The surface that this binder covers on the DUF2250 domain-containing protein from Pyrococcus kukulkanii is assembled from distant parts of the target's chain. It includes a segment near the N-terminus, a stretch where a helix gives way to a loop, and a helical face rich in glutamate. The binder is a helical minibinder of 80 residues, which meets this surface mainly through its third and fourth helices and the loop between them.

Target sequence: MQGERAGSSLKLLPVHLYVLLHLKKAGVDYAKMMAKVSGLPLDLINDAIRDLMEAGFIERDPGSAIKRSKARFKKAFEVPKHHTYYRLSRKGELFLRSFDPREYFNSLLPNGWEVVRALAERRNVNELDLDMETVEELKVYRFITEKGRKTEFFRVLSNSLSFQ

Starting binder sequence: LDLSFDVDALDTEEGRRAFLQKVRDGYEEVVSTGASPDEISRFIRFIIILYGRARGLPDEEVAFVQDILSQLRAIKAARA

The predicted pose of the binder on its target:
Amino acid sequence: MQGERAGSSLKLLPVHLYVLLHLKKAGVDYAKMMAKVSGLPLDLINDAIRDLMEAGFIERDPGSAIKRSKARFKKAFEVPKHHTYYRLSRKGELFLRSFDPREYFNSLLPNGWEVVRALAERRNVNELDLDMETVEELKVYRFITEKGRKTEFFRVLSNSLSFQ
Amino acid sequence: LDLSFDVDALDTEEGRRAFLQKVRDGYEEVVSTGASPDEISRFIRFIIILYGRARGLPDEEVAFVQDILSQLRAIKAARA
Repeated sequence: MQGERAGSSLKLLPVHLYVLLHLKKAGVDYAKMMAKVSGLPLDLINDAIRDLMEAGFIERDPGSAIKRSKARFKKAFEVPKHHTYYRLSRKGELFLRSFDPREYFNSLLPNGWEVVRALAERRNVNELDLDMETVEELKVYRFITEKGRKTEFFRVLSNSLSFQ
Repeated sequence: LDLSFDVDALDTEEGRRAFLQKVRDGYEEVVSTGASPDEISRFIRFIIILYGRARGLPDEEVAFVQDILSQLRAIKAARA
């Protein structure tokens, strides 16, 4: 990608990172499955997908079009399922190969790597002695609920990144 | 410090520009006055909430907001 056009690079929020990690593991998948696995709203996943496609990190999977074409001989025996499938682009693959979780979370919030590791060890953020700004950031990133409990999204993300 | 802002405005480029101007104006007010640590904390939370909902910011504007947040934390600590 040319540098001047890539100068509009995307700030990766945790939902973007999750989509990339999900597609790395799954190879190809569709938005509703990514929403189901994370517990995140489908609209949020669709917004993240759009951002990632515009930045060149993911692309539509041509195999889904090929798969539908092959199924025409056997339409009477298949229940049609119309999902758009996505996969990592080359840019997305290269990004994940060099991805450093410590640098990412430390850029996301102050002392962020230690914060997310400590949160992974607890049931509620109230067990940590965090300032109000950090607690608000964790809510904004959807790592905790309004009552301070860890979300399913945080559990999925932490497992994918092996915070331990 | 005026901490009001219509979160729905963040869906447009004009609204995102207005948010960034409010961040700049608020920062200048903190620097030029004796804003208390509690006032600075409220401003930081205001920025975090709106920034976390803003999508589509260019890298330059992302860096600006992060730099402002870093500086506000330092000022809060110095005045505590």

Each trial makes one edit to the best design so far and is compared with that design. All structures and changes in binding described here come from computation, and none has been measured.

Trial 1 makes the edit V62F in the binder's fourth helix, where valine rests against target K11. Incorporating V62F is predicted to boost affinity greatly, and the edit is carried forward. The phenylalanine still meets K11 and also reaches target L13 and L108, so the larger ring probably covers a hydrophobic patch that valine cannot span. Binder Y51 meanwhile leaves K11, packs against target Y141 and forms hydrogen bonds with target E137 and Y141, which may add to the gain.

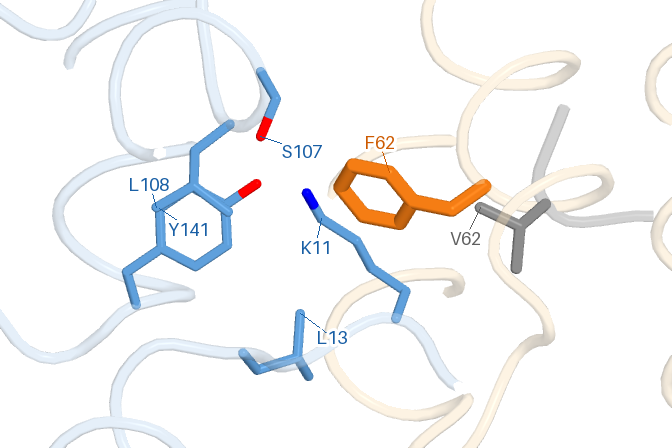
V62F is shown with the old side chain in gray, the new one in orange, and target K11, L13, S107, L108 and Y141 in blue. Here and below, any dashes link polar atoms that lie close in one sampled model; some don't hold up in repeat predictions, and the text doesn't count them.

Trial 2 tests D59S, also in the fourth helix. The aspartate lies against target K11, and its backbone forms a hydrogen bond with that of target S9. All told, the D59S variant is expected to bind the target more weakly, and it is set aside. Serine preserves the backbone bond and adds a hydrogen bond to S9, but no longer touches K11. The new bond may not make up for the shorter reach or the lost charge.

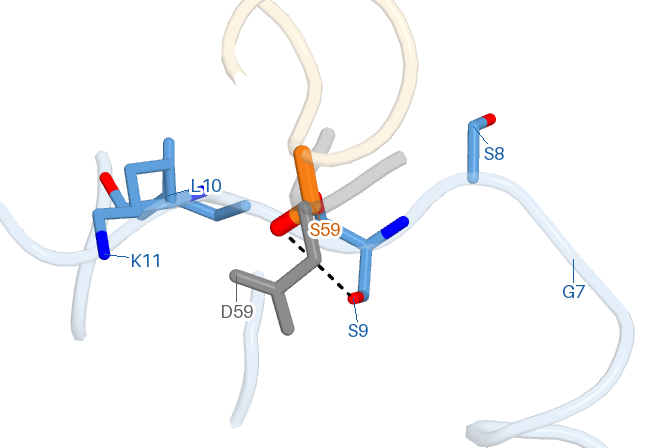
D59S is shown beside target residues G7 to K11.

Trial 3 introduces I48M in the third helix, where isoleucine sits against target E133, E136, E137 and V140. For the I48M variant, the predicted strength of binding shrinks sharply, so isoleucine stays. The variant cannot be placed reliably on the target, leaving its contacts unknown. A flexible, unbranched methionine may fit this site less snugly than the branched isoleucine.

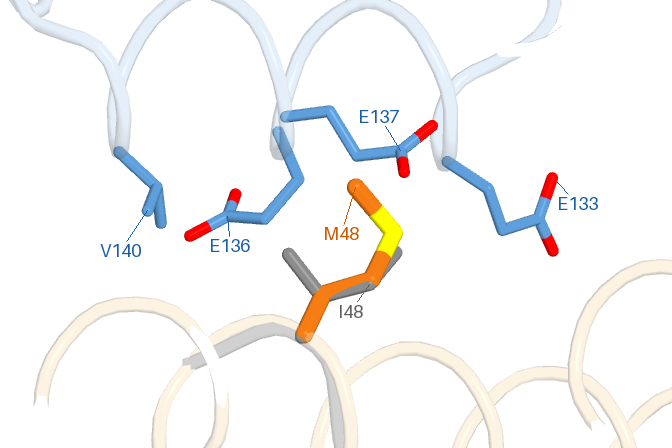
I48M is overlaid on the earlier design's pose, with target E133, E136, E137 and V140.

Trial 4 replaces the same isoleucine, amid those glutamates and target V140, through I48R. Incorporating I48R is predicted to reduce affinity greatly, and the edit is dropped. No dependable binding mode emerges. Although arginine complements the nearby charges, the site seems to call for compact nonpolar packing, which the methylene groups of glutamate can support.

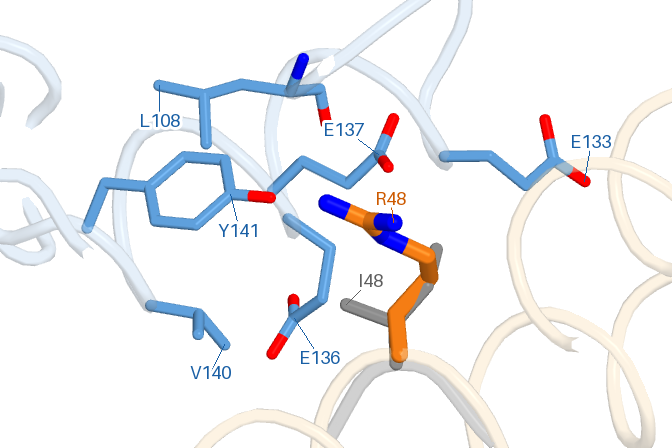
I48R is superimposed on the earlier design's pose, near target E133, E136, E137 and V140.

Trial 5 makes P58S in the loop before the fourth helix, where proline only grazes target S9, L10 and K11. All told, the P58S variant binds the target more strongly in the model, and the edit joins V62F in the best design so far. Serine touches the same residues just as lightly, while binder I49 loses contact with target E136. The contacts do not explain the gain, though removing proline's constraint may let the loop settle more comfortably.

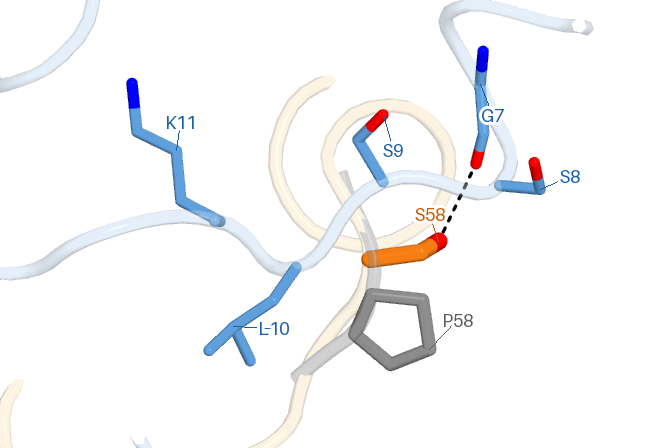
P58S is shown alongside target residues G7 to K11.

Trial 6 tests E61D, shortening a fourth-helix glutamate that has no lasting contact with the target. For the E61D variant, the computed strength of binding persists at about the same level, and the edit is not adopted. Aspartate does not engage the target either, which probably explains the indifference.

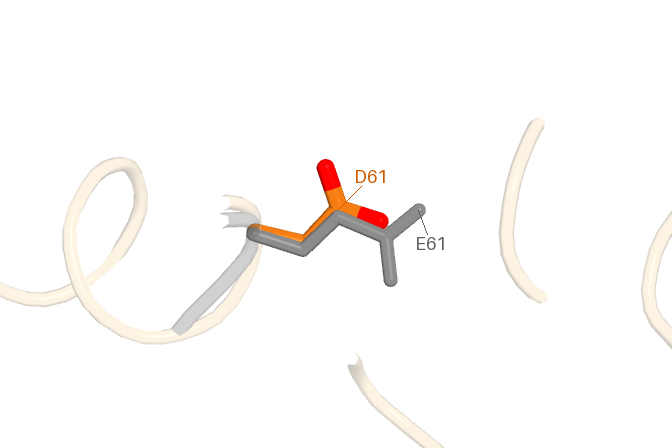
E61D is shown with no target residue near enough to draw.

Trial 7 introduces R73Y farther along that helix, where arginine leans on target P110 and forms salt bridges with target D131 and E137. Incorporating R73Y is expected to reduce affinity severely, so arginine is retained. The variant's placement is uncertain. A neutral tyrosine cannot form those salt bridges, making the loss of charge pairing a likely cause.

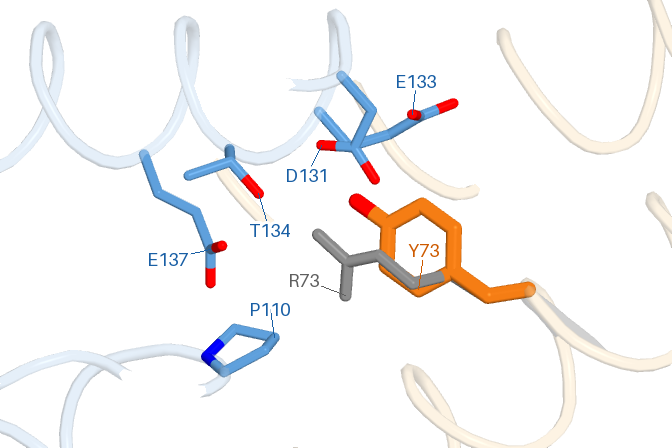
R73Y is overlaid on the earlier design's pose, near target P110, D131, E133 and E137.

Trial 8 makes I44E in the third helix, where isoleucine rests on target E133. All told, the I44E variant is predicted to bind the target far more weakly, and it is discarded. The modelled complex is too uncertain to assign contacts. The edit plausibly trades nonpolar packing for repulsion between carboxylates.

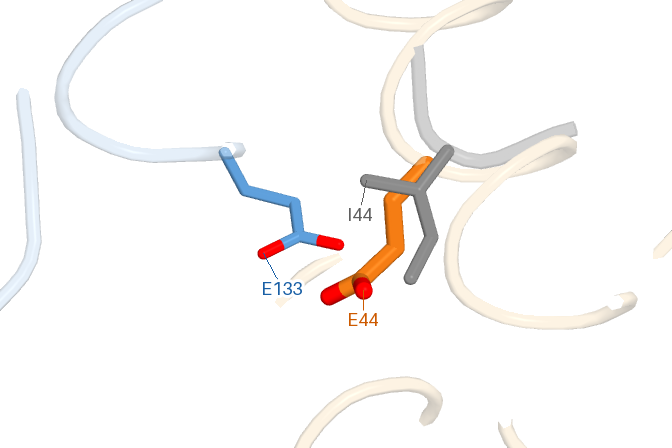
I44E is shown next to target E133.

Trial 9 tests S41I one turn earlier, where serine now only brushes target E133. For the S41I variant, the modelled strength of binding shrinks greatly, and serine stays. With no reliable arrangement on the target, there are no contacts to account for the loss. A bulkier, nonpolar side chain may crowd E133 or shield it from water.

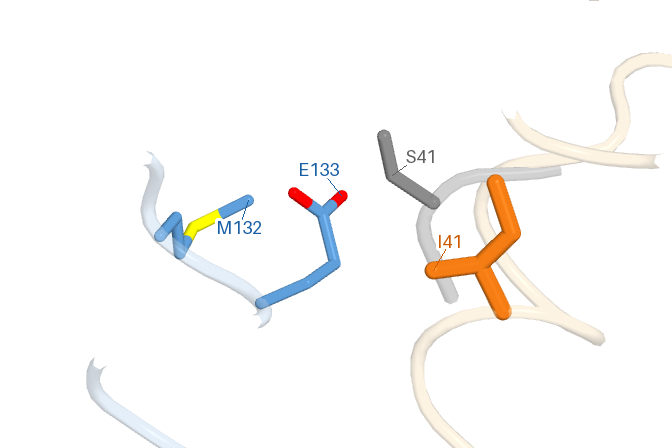
S41I is superimposed on the earlier design's pose, with target M132 and E133.

Trial 10 introduces E60Y at a fourth-helix glutamate with no consistent partner on the target. Incorporating E60Y is predicted to reduce affinity, and the edit is left out. The tyrosine lies against target R5 and binder I49 regains target E136, but binder R73 loses its salt bridge to target D131. That loss may outweigh the added packing.

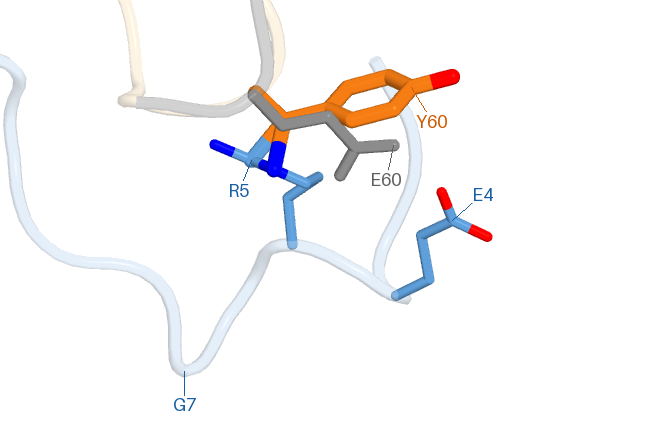
E60Y is shown with target E4, R5 and G7.

Trial 11 makes I48V, trimming the isoleucine that contacts target E133, E136, E137 and V140. All told, the I48V variant is computed to bind the target more weakly, and it is not kept. Valine holds on to E136 and E137 but misses E133 and V140. It shares isoleucine's branching, yet appears too short to fill the site.

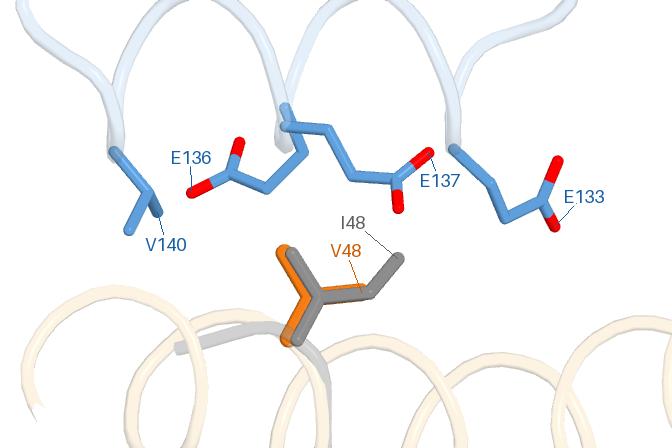
I48V is shown among target E133, E136, E137 and V140.

Trial 12 tests D59Q. In the best design so far, this aspartate engages the target only through its backbone hydrogen bond with S9. For the D59Q variant, the predicted strength of binding is roughly unchanged, and aspartate remains. Glutamine keeps that bond, adds one to the backbone of target S8 and touches target K11. As with serine, extra hydrogen bonding here seems to bring no net benefit.

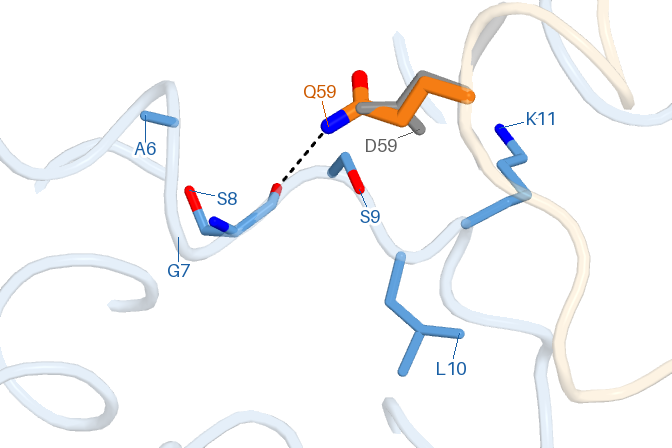
D59Q is shown beside target residues A6 to K11.

Trial 13 applies I48R to a design that now carries P58S, with the isoleucine still against target E133, E136, E137 and V140. Incorporating I48R is again predicted to reduce affinity greatly, and the edit is rejected. The binding mode is once more unresolved, suggesting that the long, charged side chain fits poorly with either version of the loop.

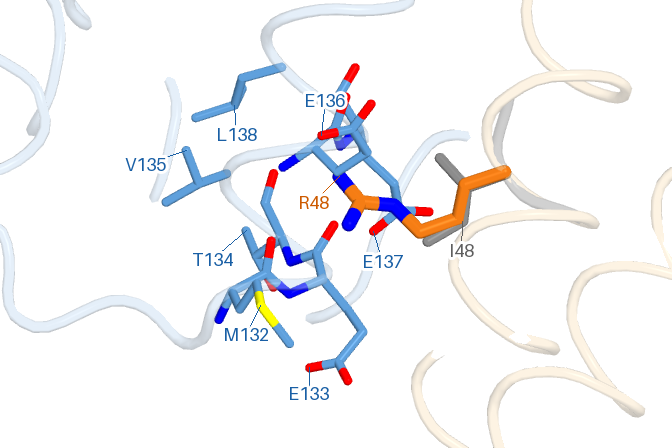
I48R is overlaid on the earlier design's pose, with target residues M132 to L138.

Trial 14 introduces Y51K in the third helix, where tyrosine forms hydrogen bonds with target E137, Y141 and the backbone of L108. All told, the Y51K variant is expected to bind the target more strongly, and it becomes the best design so far. Lysine maintains the bonds to L108 and Y141 and forms a salt bridge with E137, while binder S58 settles against target S9. The ammonium group probably helps by serving the same partners while adding charge attraction.

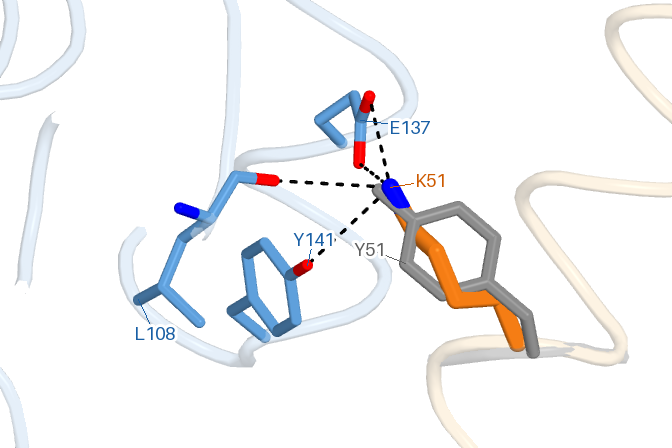
Y51K is shown with target L108, E137 and Y141.

Trial 15 makes I48H, at an isoleucine that now contacts target E133, E136 and E137. For the I48H variant, the computed strength of binding shrinks sharply, and the edit is not taken. Histidine touches E133 and E137 and forms a hydrogen bond with the latter, but loses E136, and binder S58 no longer rests on target S9. The flat, polar ring apparently cannot replace isoleucine's fit.

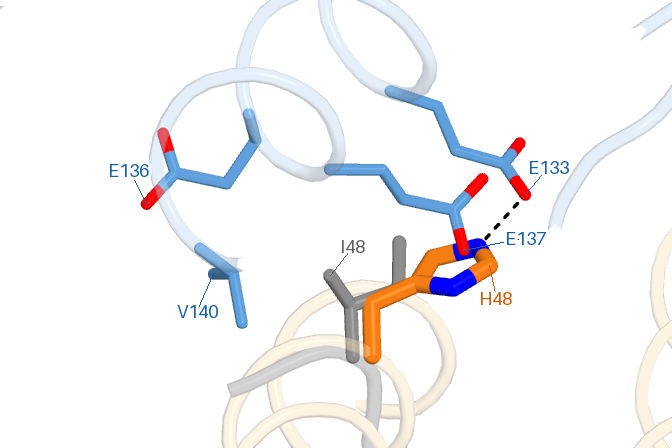
I48H is shown among target E133, E136, E137 and V140.

The best design overall combines V62F, P58S and Y51K. It is predicted to bind far more strongly than the starting design, and its interface is modelled with confidence.

Final binder sequence: LDLSFDVDALDTEEGRRAFLQKVRDGYEEVVSTGASPDEISRFIRFIIILKGRARGLSDEEFAFVQDILSQLRAIKAARA

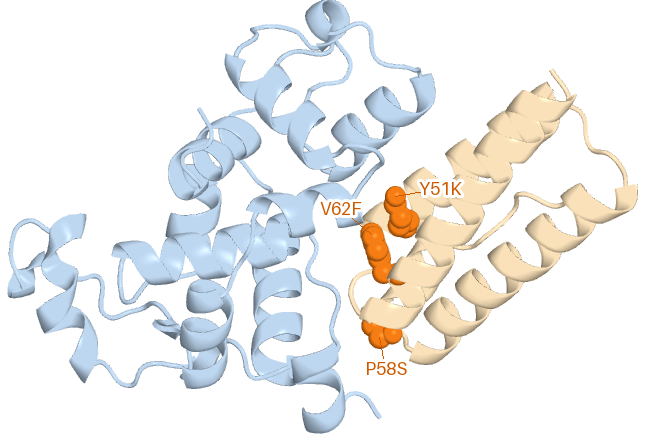
The final complex is shown with the target in pale blue, the binder in pale orange, and the side chains that differ from the start as orange spheres.

Against this target, the predictions favor a large aromatic residue at binder position 62, spanning target K11, L13 and L108, and isoleucine at positions 44 and 48, lying against the glutamate-rich helix. Around this packing they favor positive charge, with binder K51 and R73 both pairing with target E137. Binder K76 also pairs with target E133, and binder R55 with target D47 and D51, although neither position is varied here. Serine is preferred to proline at binder position 58, between L57 and D59, whose backbones bond to target K11 and S9 respectively. Position 59 accepts aspartate or glutamate better than serine.

The predictions disfavor shorter, unbranched or polar replacements for binder I48, an acid at position 44, a bulky nonpolar residue at position 41, and tyrosine at position 60 or 73. They suggest matching the target's charge where a side chain already makes polar contacts, and preserving nonpolar shape where it packs.